# Side-chain swaps in a minibinder for a kinesin light chain

The surface this binder covers is mostly helical, with aromatic and other nonpolar side chains bordered by lysines and polar groups. It belongs to a kinesin light chain from an unclassified Rotaria, possibly a single domain of that protein. The 73-residue minibinder meets it with its first and third helices.

Target sequence: MKDYSKSLDYFQKCLTIYQQTLPERHPNQAITYSNIGDIHRLIGDYEKAIEFHRKALNIQENVQCNPLDCATTYINLGETYRQMKDYTTALTYYEKGLEIRENKLPKNHPDLAVVYHNLSKLYLSTRQYNMAMKNVQQAVEIAQEKLPSNHPHVLEYKETFEKIRKKM

Starting binder: SALEKIIEQFEELIEEVAEDAEEEKEMIEQLRALVEELKEMVDSGNGSREKINKIIAEIIKELVALIFKLAEQ

Computed backbone of the complex, before any changes:
């Protein structure tokens, strides 16, 4: 089991330094909040994960933010709600993030594959196997084209593909 | 003086993280170089607020990336 307590302490120290120096709503502060949120999700503290991702989103929506940063925060919220088994809320956030990424990124961009894979896991969990297969195939196709064959994402997407295939 | 305190806080945190990040020598060297650049800018008095803020933001960005990489290990 990984020990995340040191990393959370380091992130808090970064926030403390940052708050003494730059505007409270600087985009780089949103990155820190997003990473804290992800660590809380990995720990299983979903309430804090949502809190910190919402703090990141608040900054991103109120400054001249890159829409793709907002998309990343939406995807992270979607993943948190999926792990909570709130699939309706998860799908809403995934769709928000996907809309932005499809508008801004090339069709074969690896960041799109991440969302397709997340959707495939959601559809697998809700027993919508045709939709799950459609999305995981898109994720695998992009990952095989853009990433080395031993890349963690390639391996993970293929594992999900096999899980879905066995259910069909 | 306020900036000098901030520089000390960065130096302390970077070296604390470096003890846990022995394998990330390149990232640690980059962080130390950024702090040194900030230090020179503050000491010389020639840094604009914009330039100082840019370096601080870059230090935080790189430090956050390093810390997250440690959390994933």
């Amino acid at each position: 089991m990984k020990d995340y307590s040191k990393s959370l302490d380091y992130f808090q120290k970064c926030l403390t330094i940052y708050q003494q120096t730059l505007p409270e709503r600087h985009p780089n502060q949103a990155i820190t909040y997003s990473n804290i949120g992800d660590i809380h999700r990995l720990i299983g503290d979903y309430e804090k994960a949502i809190e910190f991702h919402r703090k990141a989103l608040n900054i991103q929506e109120n400054v001249q933010c890159n829409p793709l940063d907002c998309a990343t925060t939406y995807i992270n919220l979607g993943e948190t709600y999926r792990q909570m088994k709130d699939y309706t809320t998860a799908l809403t956030y995934y769709e928000k993030g996907l809309e932005i990424r499809e508008n801004k990124l090339p069709k074969n961009h690896p960041d799109l594959a991440v969302v397709y894979h997340n959707l495939s896991k959601l559809y697998l969990s809700t027993r919508q196997y045709n939709m799950a297969m459609k999305n995981v195939q898109q994720a695998v196709e992009i990952a095989q084209e853009k990433l080395p064959s031993n890349h963690p994402h390639v391996l993970e997407y293929k594992e999900t593909f096999e899980k879905i295939r066995k259910k069909m | 003086s306020a900036l000098e305190k901030i520089i000390e806080q960065f130096e302390e945190l970077i070296e604390e993280v470096a003890e846990d990040a022995e394998e990330e020598k390149e990232m640690i060297e980059q962080l130390r170089a950024l702090v040194e650049e900030l230090k020179e800018m503050v000491d010389s008095g020639n840094g604009s607020r914009e330039k100082i803020n840019k370096i601080i933001a870059e230090i935080i960005k790189e430090l956050v990336a390093l810390i997250f990489k440690l959390a994933e290990q």

Every structure and outcome here is a model's prediction, untested by experiment. Each trial alters the reference, meaning the leading design at that point, and is compared with it. Swaps always name binder positions.

## Trial 1: D20R

D20R scores level with the reference, which stays. In helix 1, Asp20 forms a salt bridge with target Lys6 and a hydrogen bond to target Tyr10. Arginine keeps the hydrogen bond and lies against both residues, but brings like charges together. The salt bridge appears dispensable.

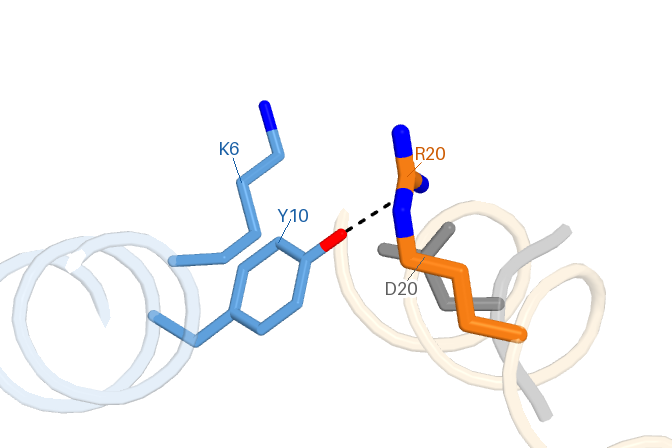
D20R near target Lys6 and Tyr10, with the old side chain gray, the new one orange and target residues blue. These views use one predicted model apiece and draw its polar contacts as dashes; the text goes by what most predictions agree on, which may be fewer bonds.

## Trial 2: E16Y/K61R/E72M

E16Y/K61R/E72M makes no real difference and is dropped. Tyr16 rests against target Lys6 and Tyr10, giving up glutamate's salt bridge to target Lys13 but also its unfavorable closeness to target Asp9. Position 61 still only grazes target Asn28, while Met72 trades a backbone hydrogen bond to target Lys2 for contact with target Leu42. Gains and losses may cancel.

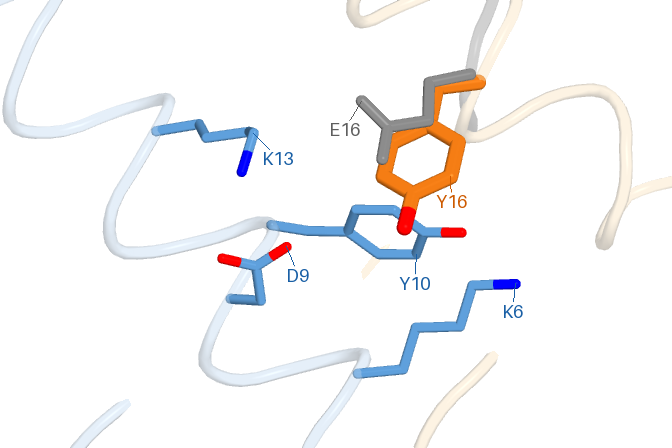
E16Y with target Lys6, Asp9, Tyr10 and Lys13.

## Trial 3: V17W

V17W underperforms badly in silico and is rejected. Val17 in helix 1 sits against target Tyr10, and with tryptophan there the model cannot place the binder reliably. The large indole probably does not fit the space that valine fills.

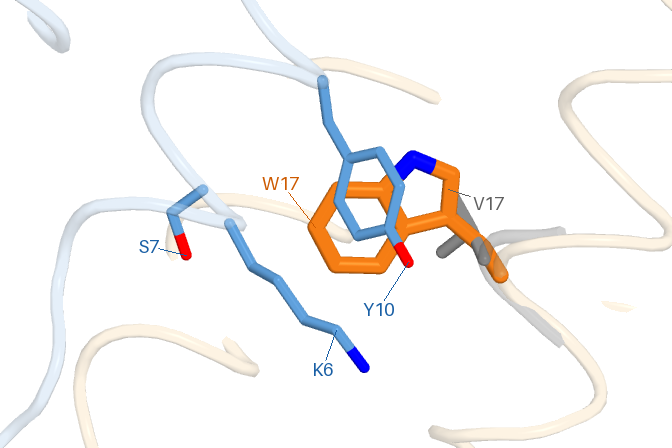
V17W laid onto the earlier pose, beside target Lys6, Ser7 and Tyr10.

## Trial 4: F10A/A57Y/L63V

F10A/A57Y/L63V ties with the reference and is not kept. The smaller Ala10 and Val63 nearly lose touch with target Ile17 and Cys14, respectively. Tyr57 replaces a backbone hydrogen bond to target Asn28 with one to the backbone of target Thr21, and leans on target Leu22. Its added bulk may offset the trimming elsewhere.

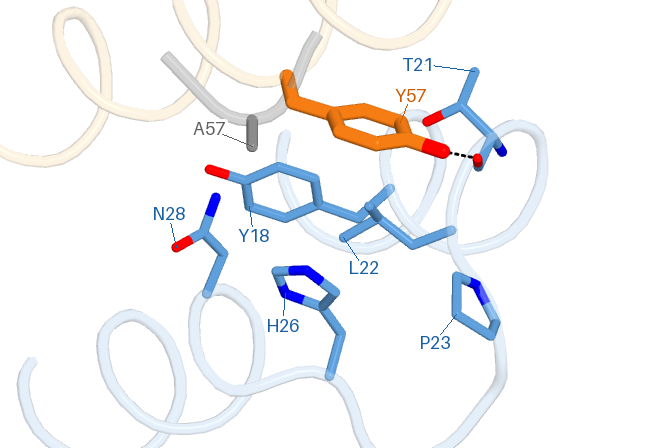
A57Y among target Tyr18, Thr21, Leu22 and Asn28.

## Trial 5: A2K/I60T/F68K

A2K/I60T/F68K outperforms the reference in silico and replaces it. In helix 3, Thr60 keeps isoleucine's contact with target Tyr18 and adds hydrogen bonds involving target Tyr18 and Asn28. Phe68 lay across target Phe11, Asn35 and Asp38; lysine retains only Asn35, though its charge may suit the acidic neighborhood. Position 2 has no stable target contact before or after. The three swaps share the credit.

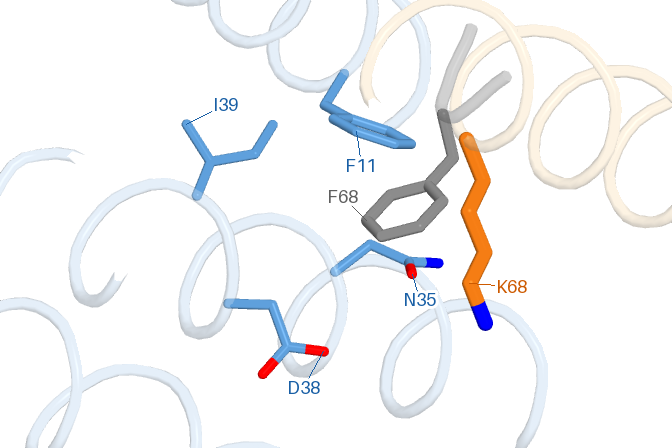
F68K with target Phe11, Asn35, Asp38 and Ile39.

## Trial 6: L13Y/E16R/D20E/A71V

L13Y/E16R/D20E/A71V scores below the reference and is discarded. Leu13 nestles among target Tyr10, Lys13 and Cys14, whereas tyrosine reaches only Tyr10. Arg16 loses the salt bridge to target Lys13, Glu20 disengages, and Val71 gains contact with target Tyr4. The binder shifts, perhaps because so much of helix 1's contact face changes at once.

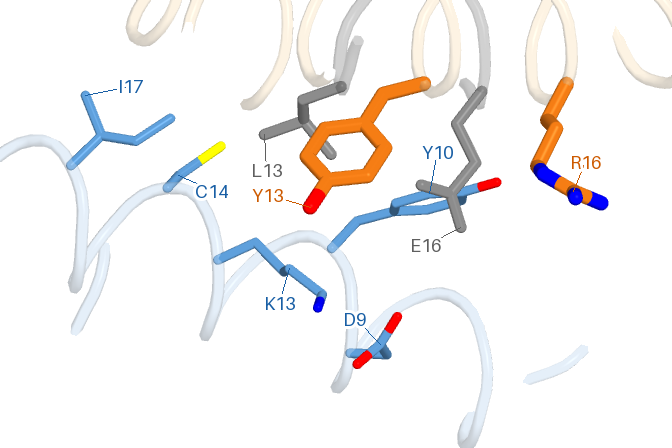
L13Y and E16R near target Asp9, Tyr10, Lys13 and Cys14.

## Trial 7: E16D

E16D performs on a par with the reference, so glutamate stays. The shorter aspartate keeps a backbone hydrogen bond with target Tyr10 but no longer pairs with target Lys13. This salt bridge, too, seems to contribute little.

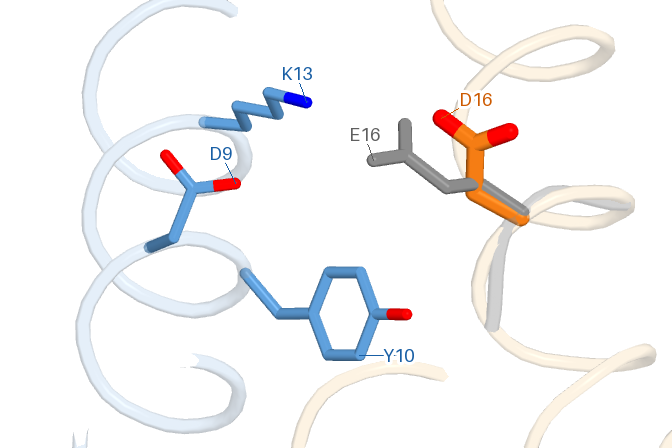
E16D beside target Asp9, Tyr10 and Lys13.

## Trial 8: D20T

D20T also comes out even and is set aside. Threonine preserves the hydrogen bond to target Tyr10 while losing aspartate's contacts with target Met1 and Lys6, salt bridge included. A negative charge seems optional here.

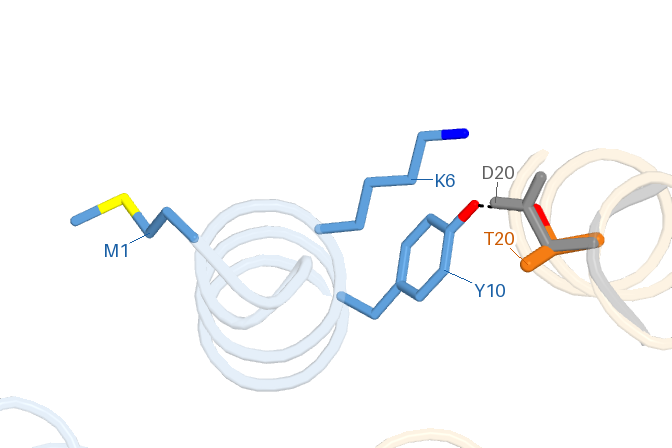
D20T with target Met1, Lys6 and Tyr10.

## Trial 9: V17E/K68F/Q73E

V17E/K68F/Q73E scores far below the reference and is rejected. No dependable binding arrangement emerges. Previously, Val17 touched target Tyr10, Lys68 touched target Asn35, and Gln73 was at the fringe. Phe68 was tolerated in the starting design, so suspicion falls on placing a charge at the nonpolar Val17 site, though that swap is not isolated.

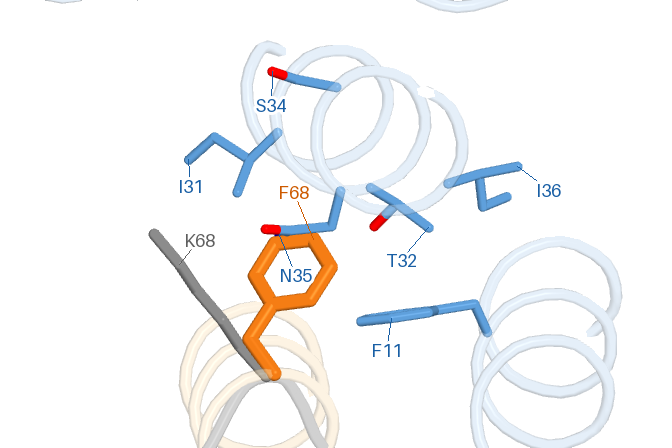
K68F laid onto the earlier pose, near target Phe11, Thr32 and Asn35.

## Trial 10: F10L/M27E/R49K/E62R

F10L/M27E/R49K/E62R scores above the reference, and all four swaps carry forward. Leu10 contacts target Ile17 as phenylalanine did, and the other three positions remain off the interface. Helix 3 adjusts: Lys61 gains a backbone hydrogen bond with target Tyr18, and Val64 takes up the contact with target Cys14 that Leu63 loses. The contacts do not reveal which swap helps.

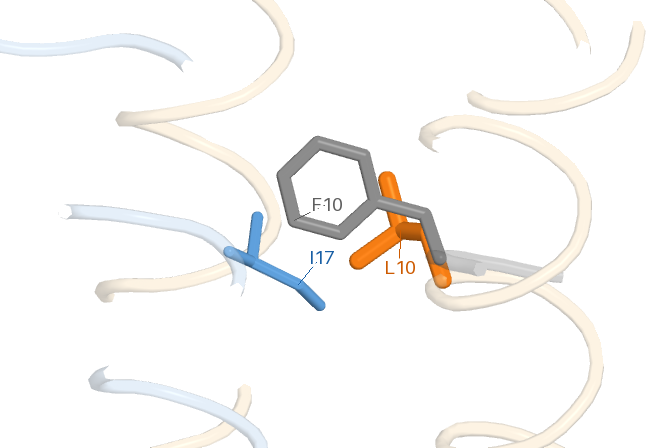
F10L against target Ile17.

## Trial 11: L3Q

L3Q outperforms the reference in silico and takes its place. Neither side chain at this early helix 1 position makes lasting contact with the target, although binder Lys61 newly meets target Asn28. Glutamine may suit an exposed site better than leucine, but the contacts offer no clear explanation.

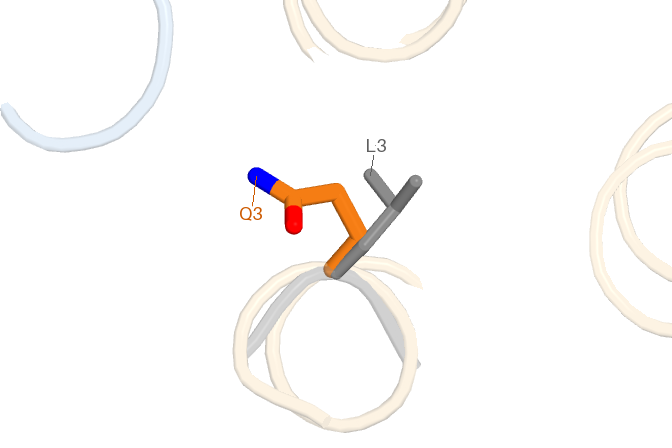
L3Q, with no target residue near enough to draw.

## Trial 12: V17R/T60E/L70A

V17R/T60E/L70A underperforms by a wide margin in silico and is dropped. The binder adopts another pose, with Arg17 away from target Tyr10. Glu60 hydrogen-bonds to target Tyr18 and Thr32, but brings a charge against target Phe11 and Cys14. Ala70 leaves target Met1 for a backbone hydrogen bond with target Lys2. The new bonds apparently cannot make up for disturbing the nonpolar center.

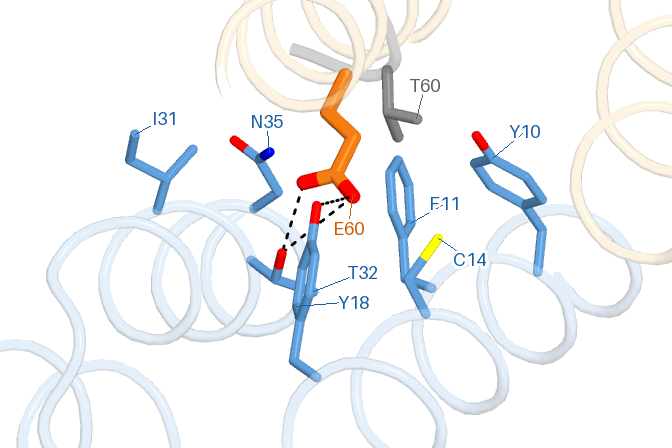
T60E near target Phe11, Cys14, Tyr18 and Thr32, with the old binder laid onto the new pose.

## Trial 13: D20S

D20S matches the reference, which is retained. Serine only brushes target Lys6 and Tyr10, surrendering both the salt bridge and the hydrogen bond. Even the bond that arginine and threonine preserved appears unnecessary.

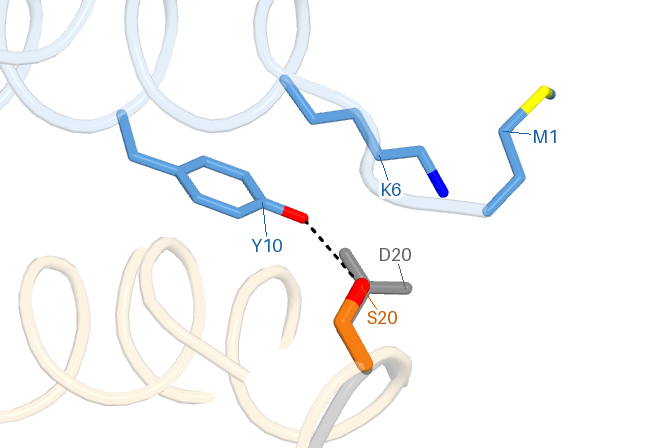
D20S beside target Met1, Lys6 and Tyr10.

## Trial 14: N53V/K68Y/L70I

N53V/K68Y/L70I falls below the reference and is not adopted. Tyr68 covers more target surface than lysine, adding Phe11, Ile39 and a hydrogen bond to Asp38. However, Val53 loosens from target Thr21, Ile70 loses the backbone hydrogen bond and contact with target Met1, and binder Gln9 loses its bond to target Gln20. These losses may outweigh the local gain.

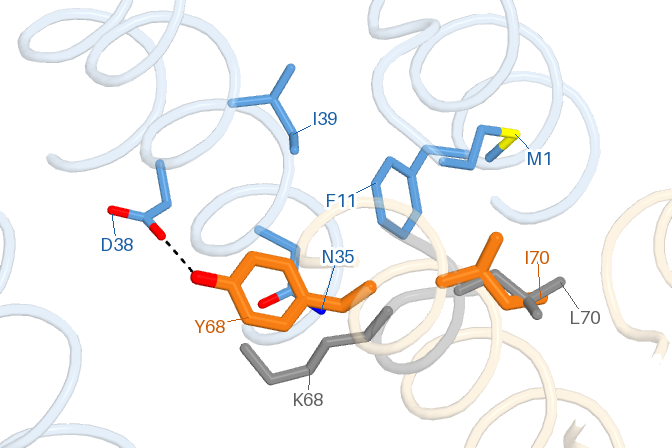
K68Y and L70I with target Met1, Phe11, Asn35, Asp38 and Ile39.

## Trial 15: K2E/V64A/I67L

K2E/V64A/I67L scores well below the reference, a large drop, and is discarded. Val64 fits among target Phe11, Cys14 and Tyr18, while alanine scarcely reaches Phe11. Leu67 retains isoleucine's partners, target Tyr10 and Phe11, and Glu2 loses only a glancing contact with target Gln20. A gap at position 64 is the likeliest cause, though unproven.

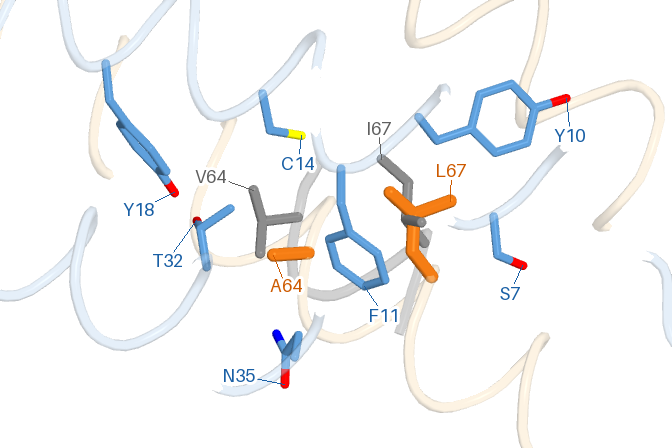
V64A and I67L facing target Tyr10, Phe11, Cys14 and Tyr18.

## Trial 16: L70F

L70F finishes level with the reference, so leucine remains. Near the end of helix 3, phenylalanine exchanges the hydrogen bond and contact with target Met1 for contact with target Lys6 and Tyr10. Either arrangement seems acceptable.

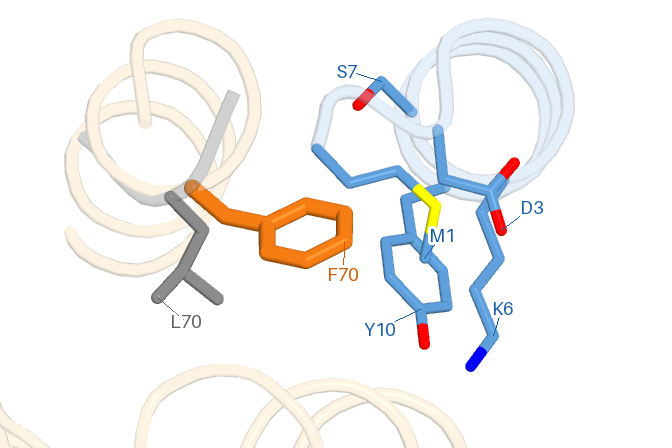
L70F near target Met1, Lys6 and Tyr10.

## Trial 17: K2Y/L13D/E72W

K2Y/L13D/E72W underperforms severely in silico and is rejected. The model finds no trustworthy placement for the binder. Lys2 and Glu72 were peripheral, whereas Leu13 lay among target Tyr10, Lys13 and Cys14. Burying a short, charged aspartate there is a plausible culprit, but the other swaps may contribute.

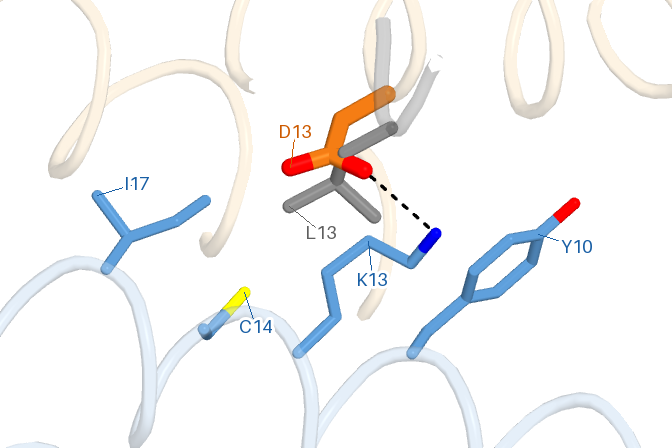
L13D with target Tyr10, Lys13, Cys14 and Ile17.

## Trial 18: S44A/N53K/K61L

S44A/N53K/K61L leaves the result essentially unchanged and is not kept. Position 44, in helix 2, is away from the target, and Lys53 meets target Thr21 as asparagine did. Leu61 keeps lysine's backbone hydrogen bond with target Tyr18 and contact with target Asn28, and adds target Ile31 to no evident benefit.

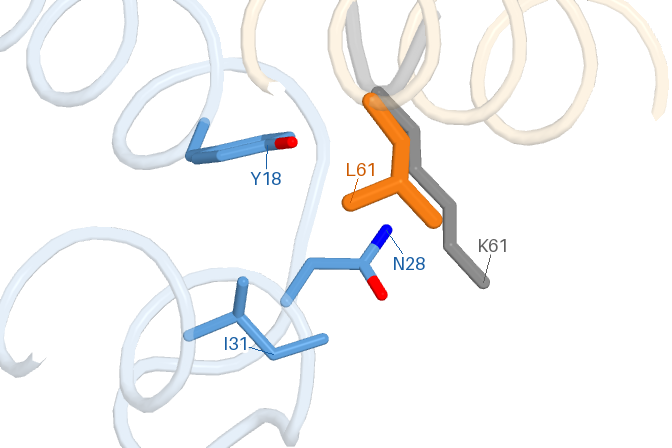
K61L beside target Tyr18, Asn28 and Ile31.

## The final design

The best design is the one from trial 11, carrying A2K/L3Q/F10L/M27E/R49K/I60T/E62R/F68K. It far outperforms the start in silico, and its interface is predicted with confidence.

Final binder: SKQEKIIEQLEELIEEVAEDAEEEKEEIEQLRALVEELKEMVDSGNGSKEKINKIIAEITKRLVALIKKLAEQ

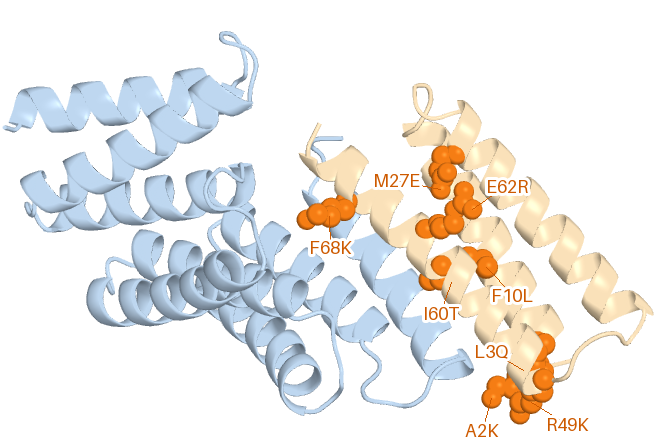
The final complex, with the target pale blue, the binder pale orange and side chains that differ from the start as orange spheres.

## What this target wants

The predictions favor small to medium aliphatic side chains against the target strip of Tyr10, Phe11, Cys14, Ile17 and Tyr18. Binder Leu10, Leu13, Val17, Val64 and Ile67 supply these, with compact, uncharged Thr60 beside target Tyr18. Binder Ile6 and Ile56 extend the contact to target Thr21.

The clearest thing to avoid is a bulky ring at binder position 17. Charges at 13, 17 or 60, tyrosine at 13 and alanine at 64 also look unfavorable, although each appears only alongside other swaps.

The rim is more forgiving. Neither salt bridge, from binder position 16 or 20, is needed by itself, and position 70 accepts leucine or phenylalanine. Lysine at 68 belongs to the favored design, while both sets of swaps that put an aromatic ring back there score lower. Finally, the predictions favor glutamine over leucine at position 3, so positions away from the target deserve attention too.